# A nanobody against an anti-sigma factor antagonist

The target was an anti-sigma factor antagonist from Actinoplanes, possibly a single domain of the full protein.

Target sequence: MRIDTHLVNDGVIRLAVSGELDLGTADLLTDAVGEVLTTARPAEVIIDLAGLSLCDSTGVDALLRARADAAAQAVQLTVINPRGIVRRVLDLTGTLDRLTGVPALL

The binder was a nanobody of 116 residues.

Starting sequence: QVQLQESGGGLVQAGGSLRLSCVASGRTEGIAMTVWFRQAPGKERKFVAAIYGRSLIYAESVKGRFTISRDNAKNTVHLQMNSLKPEDTAVYYCHSVEEDFDLDYWGKGTQVTVSS

Folding the sequences together gives this model.
């Protein structure tokens, strides 16, 4: 699994994820998000799944954990571009809307 | 055409185990994903577990208790169900999906009953 970090604009960082998100790679995702949260201190993190070909239950848990870690620091985290079977996995587990949705305004 | 046949259902006491099987026959080489669903009386059908390639996906309510696996030589997908609870009582359906044609198939279901 590969993660490429892009500065989108002031305060927004996009992590482009490619390959497979599973038990062997889940920590790479949560560590990359943790590093961005501590070093760049963004207002928003975007996880781009366009290059992701596989996601299992451990992968879903890693995405949810990354979102929770960002939320703990008042950082919005959203997932974009889940495709094919990865999108179906998020739909089956009931996490698609939660991960791809914009949090409600307070 | 693909036909799916479930087996291995039955009556078991709480804390017990069952192993369900879903045997696929016909033109099976196009099957990409196999999913177990369950439906309790008067309730909506719910996702249980899925297998796609080496990807294993579980509903939160069964994680750690159920294991999905595949025997490619026999075109069979298994659901090992351990630590069964009365809440697991349902008809369990096998569902398969082809990637190339967006076609899907359903089995007729197998009854699982967990008594306390």

The site on the target took in helical residues (S57, D61, I85, R88, V89, L92, T93), a short strand (L54, C55, D56) and loop residues (E20, D22, G84). Numbering runs sequentially along each chain and follows no antibody scheme.

Every structure, and every gain, loss or neutral effect described here, was a computational estimate rather than a measurement. Each variant carried one replacement in the binder and was compared with the reference, the best design up to that point.

## CDR1 and CDR2 against the strand and helices

Y52K replaced a CDR2 tyrosine that rested on target I85. When introduced into this binder, it was predicted to impair binding severely. No reliable pose emerged, but a flexible, charged lysine was probably a poor substitute for a ring against a nonpolar side chain.

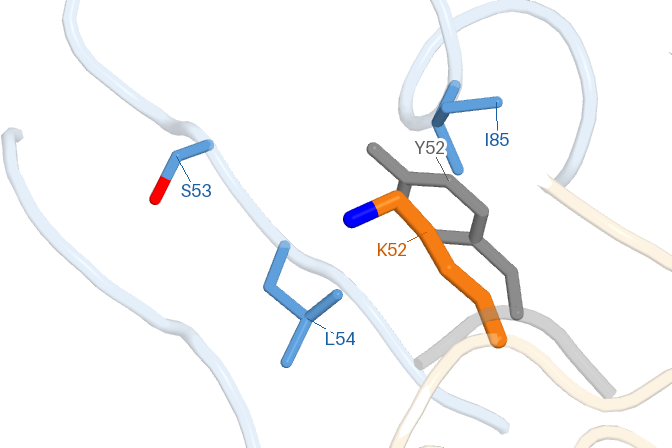
Y52K is shown with target S53, L54 and I85, with the old side chain in gray, the new one in orange and target residues in blue. Here and below, any dashes link polar atoms that lie close in one sampled model; the text follows the consensus of the predictions, so the two can differ.

S55I altered a CDR2 serine that touched target L54 and hydrogen-bonded to the backbone of target C55. The sequence containing it was predicted to bind more loosely. Isoleucine met target L54 and D56, but the hydrogen bond was gone and binder I57 lost contact with target D56. The branched side chain may have crowded the loop.

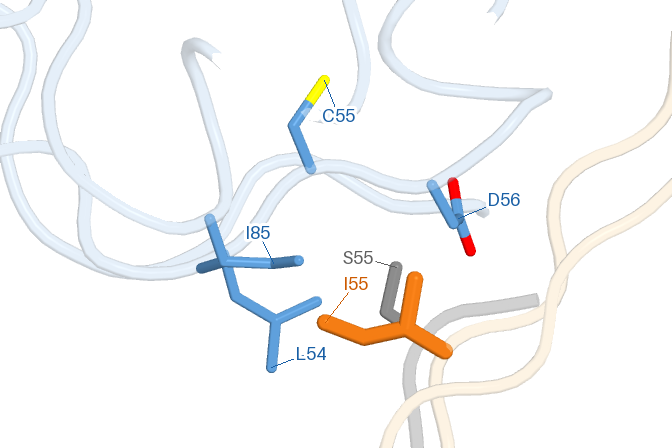
S55I is shown beside target L54, C55, D56 and I85.

M33Q changed a CDR1 methionine that lay against target I85, R88 and L92. With it, the binder likely ranked far below the reference. The complex could not be modelled with confidence, perhaps because a polar amide did not suit this largely nonpolar patch.

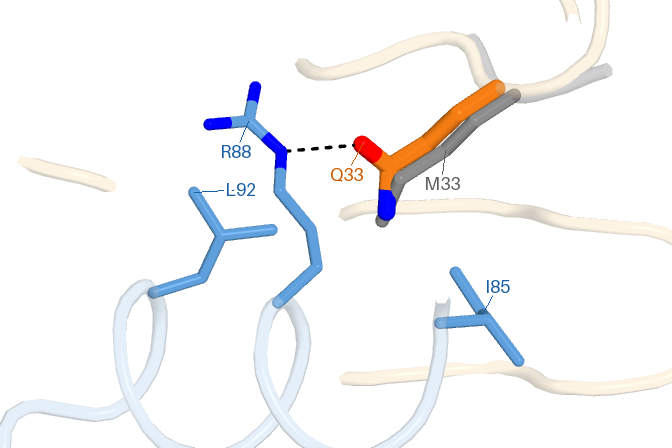
M33Q is shown with target I85, R88 and L92.

M33K put lysine in place of the same methionine. This replacement was computed to impair binding greatly, and it left the pose uncertain. A positive charge would presumably have been unwelcome between nonpolar side chains and next to target R88.

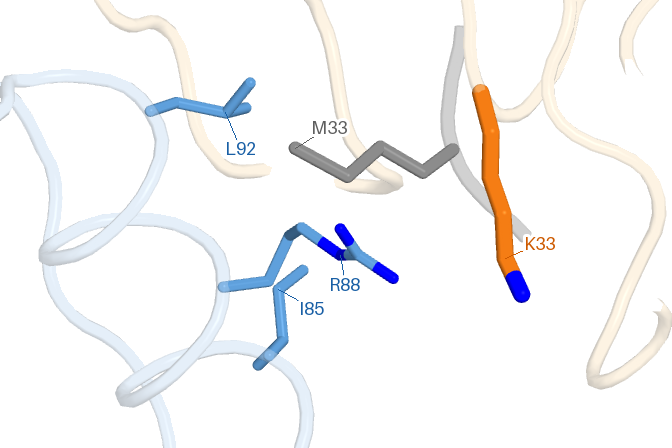
M33K is shown near target I85, R88 and L92.

L56F changed a CDR2 leucine whose contact was a backbone-to-backbone hydrogen bond with target S57. The resulting sequence was predicted to bind more loosely, and no dependable pose was found. Phenylalanine has the same backbone groups, so the contacts did not explain the loss.

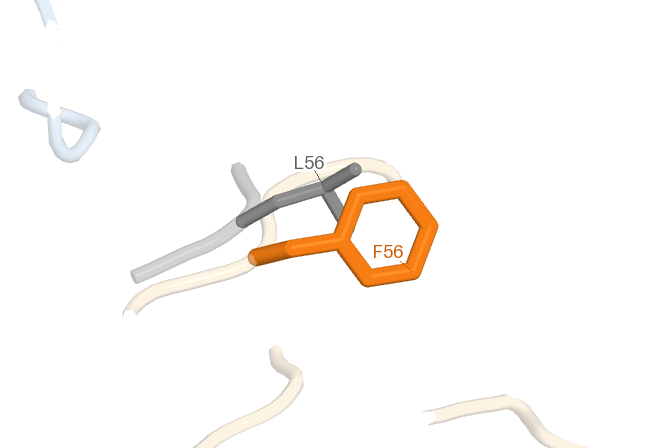
L56F is shown, with no target residue close enough to be drawn.

A50V enlarged a CDR2 alanine that only grazed target L92. With valine, the binder likely ranked below the reference. Its placement on the target was uncertain, and there may have been no room for two more methyl groups.

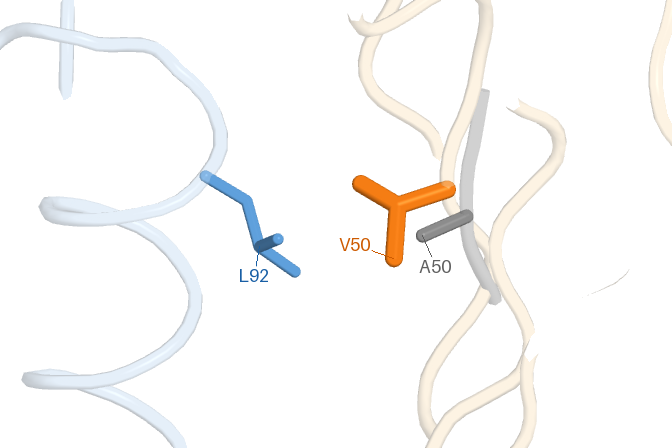
A50V is shown next to target L92.

Y52F removed the hydroxyl from the tyrosine on target I85. In this binder it was predicted to impair binding, though less than lysine had. Without a trustworthy pose, the hydroxyl's role stayed unexplained, but the two variants suggested that the ring supplied only part of tyrosine's value.

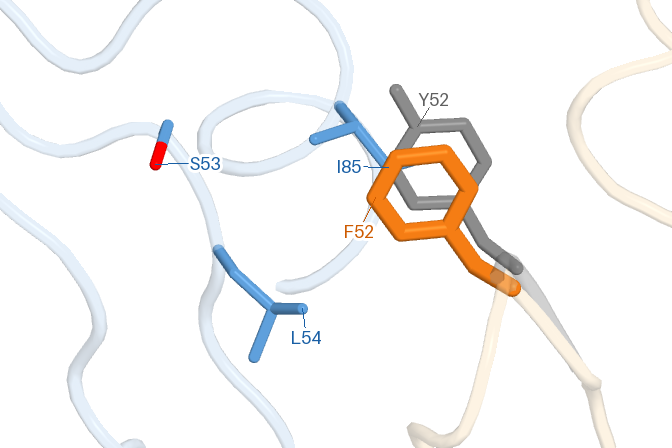
Y52F is shown with target S53, L54 and I85.

I57F replaced a CDR2 isoleucine that sat against target D56 and V89. The sequence containing it was expected to bind far more loosely. No convincing pose was obtained, and a broad, flat ring probably did not fit the space that isoleucine had filled.

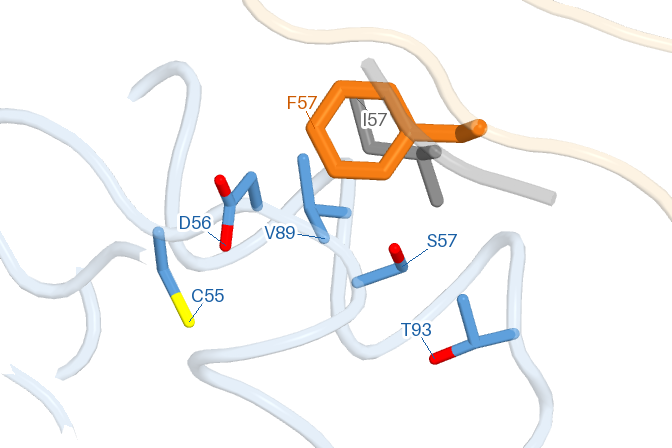
I57F is shown among target C55, D56, S57, V89 and T93.

S55W exchanged the serine at target L54 and C55 for tryptophan. With it, the binder likely ranked below the reference. The ring reached target D22, L54 and D56, but the serine's hydrogen bond disappeared, as did the backbone bond from binder L56 to target S57 and the contact of binder I57 with target D56. Bulk seemed to buy local contacts at the neighbors' expense.

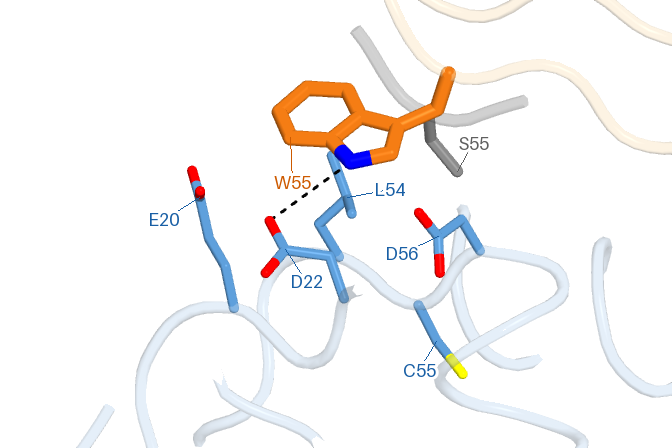
S55W is shown with target E20, D22, L54, C55 and D56.

M33A shortened the methionine on target I85, R88 and L92 to a methyl group. It was predicted to impair binding sharply, and the pose was unresolved. Together with the glutamine and lysine variants, this suggested that the position needed both size and nonpolar character.

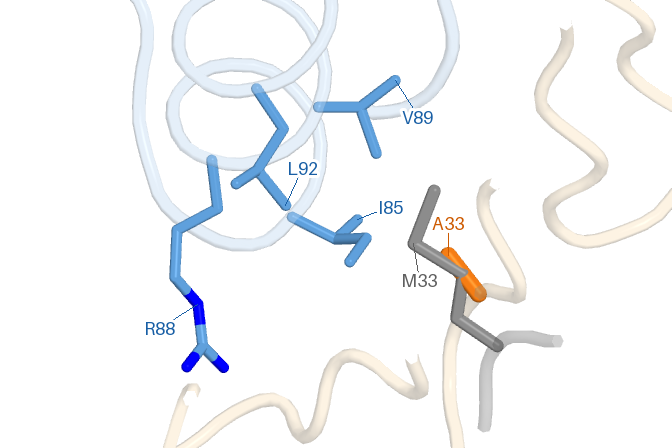
M33A is shown facing target I85, R88, V89 and L92.

## CDR3, CDR1 and the surroundings of target R88

V97E replaced a CDR3 valine that made only faint contact with target R88. The sequence containing it was predicted to bind far more tightly and became the reference. Glutamate formed a salt bridge with that arginine, so the gain probably came from supplying an opposite charge where valine had offered little.

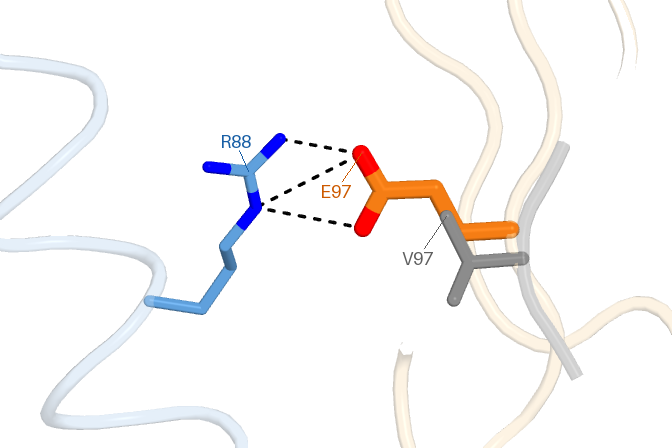
V97E is shown with target R88.

T34N changed a CDR1 threonine with no steady target contact. With it, the binder likely ranked alongside the reference, and the replacement was not kept. Asparagine made no lasting contact either, consistent with a position that contributed little directly.

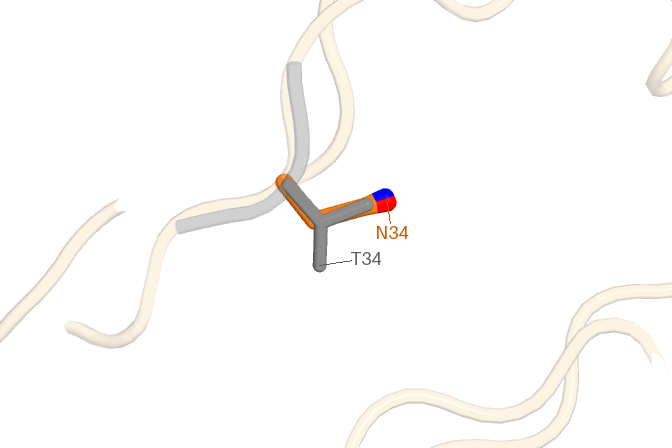
T34N is shown, with no target residue near enough to appear.

D104G removed a CDR3 aspartate that likewise had no stable contact with the target. When introduced into this binder, it was predicted to improve binding, and it was carried forward. Glycine did not engage the target, but binder Y52 and R54 both gained contact with target L54, which for R54 restored a contact of the starting design. The effect was presumably indirect, perhaps through loop flexibility or the loss of a charge.

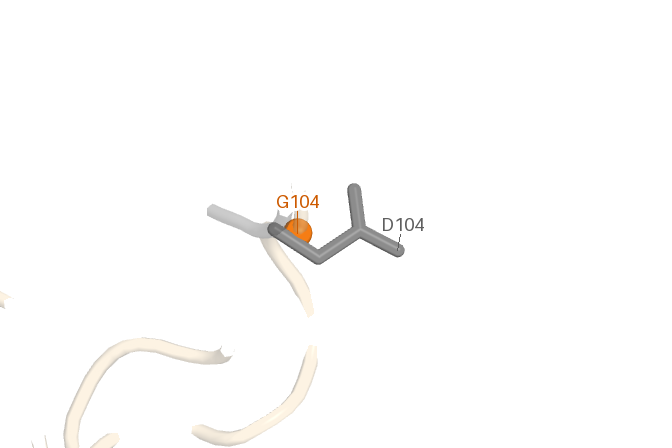
D104G is shown, with no target residue within drawing range.

E97D shortened the glutamate paired with target R88 by one methylene. The sequence containing it was computed to bind much more loosely. Aspartate still formed the salt bridge, but binder Y52 and R54 lost contact with target L54. The shorter reach may have shifted the binder, implying that length mattered as well as charge.

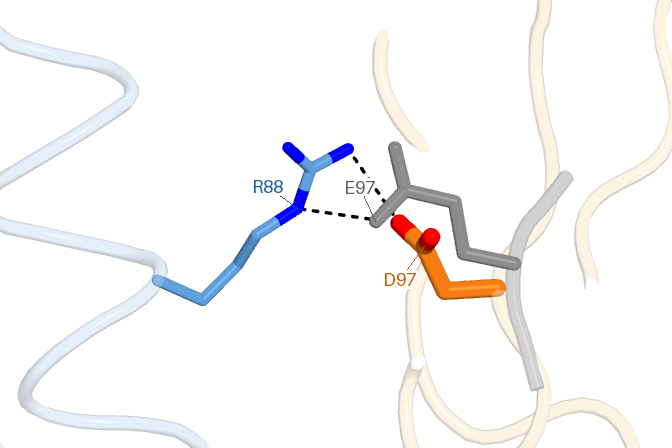
E97D is shown beside target R88.

M33L replaced the CDR1 methionine, which in the current reference touched target R88 and L92. With leucine, the binder likely ranked above the reference and took its place. The new side chain lay against target I85 and R88, trading one nonpolar partner for another. Unlike glutamine, lysine or alanine, it kept a sizeable nonpolar surface, and its lower flexibility may have helped.

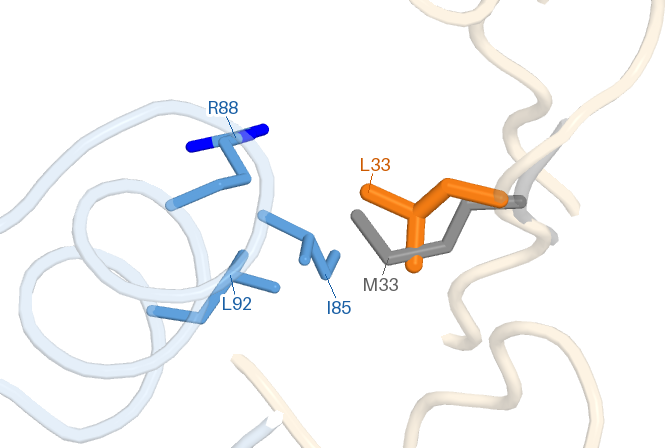
M33L is shown with target I85, R88 and L92.

## CDR2 along the target strand

I57P put proline in place of the isoleucine on target D56 and V89. It was predicted to impair binding heavily. Proline retained only target V89, while binder L33 lost target I85 and binder L56 lost its backbone bond to target S57. The ring probably distorted the backbone pairing and, like phenylalanine, could not reproduce isoleucine's shape.

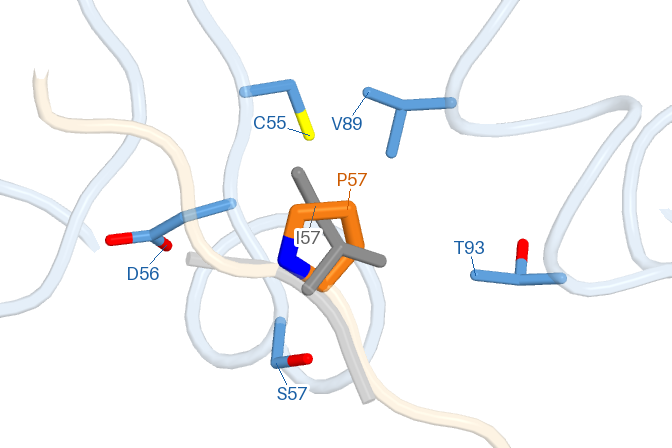
I57P is shown among target C55, D56, S57, V89 and T93.

S55A removed the hydroxyl from the serine that touched target L54 and bonded to the backbone of target C55. The sequence containing it was predicted to bind more tightly and became the reference. Alanine met target L54 and D56, as isoleucine had, but cost its neighbors no contacts. The hydrogen bond thus appeared dispensable, and the earlier losses with isoleucine and tryptophan were better attributed to bulk.

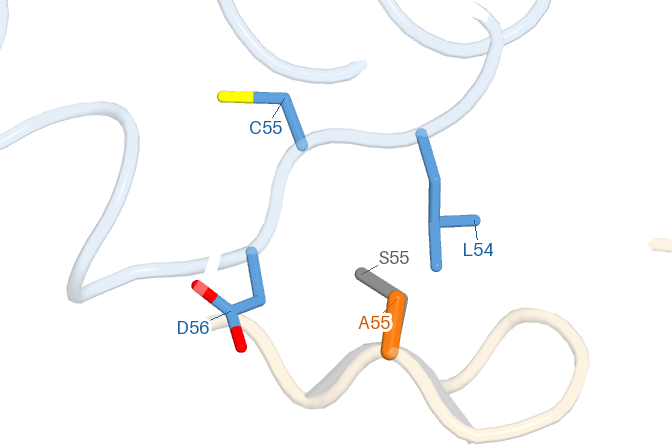
S55A is shown with target L54, C55 and D56.

## The assembled interface

The best design combined V97E, D104G, M33L and S55A. It was predicted to bind far better than the starting nanobody, with a confidently modelled interface.

Final sequence: QVQLQESGGGLVQAGGSLRLSCVASGRTEGIALTVWFRQAPGKERKFVAAIYGRALIYAESVKGRFTISRDNAKNTVHLQMNSLKPEDTAVYYCHSEEEDFDLGYWGKGTQVTVSS

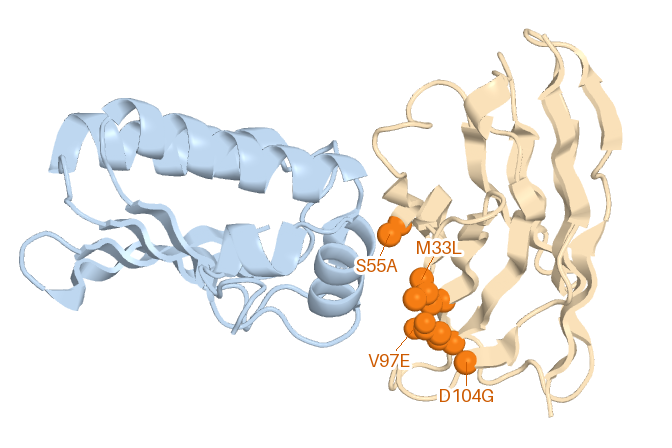
The whole final complex is shown with the target in pale blue, the binder in pale orange and the side chains that differ from the start as orange spheres.

On the target's helical face, the predictions favored nonpolar side chains of the right shape: binder L33 on target I85 and R88, and binder I57 on target V89 and D56. Tyrosine was preferred at binder position 52, against target L54 and I85. Along the target strand, a small alanine did best at binder position 55, beside the backbone bonds from binder L56 and Y58 to target S57.

The largest predicted gain came from pairing target R88 with glutamate at binder position 97, and glycine at binder position 104 appeared to help indirectly. Other modelled contacts were never tested by replacement. Binder V35, F37 and F47 covered target L92, and binder F101 lay on target G84, I85 and R88. Binder R54 formed salt bridges with target E20 and D22, while binder K63 paired with target D61 despite the like charge of binder E60 nearby.

In the binder, the predictions argued against polar or very small residues at position 33, added bulk at 50, 55 and 56, lysine or phenylalanine at 52, phenylalanine or proline at 57, and the shorter acid at 97. Overall, they favored close nonpolar packing, undisturbed CDR2 backbone bonds and an acid long enough to reach target R88 comfortably.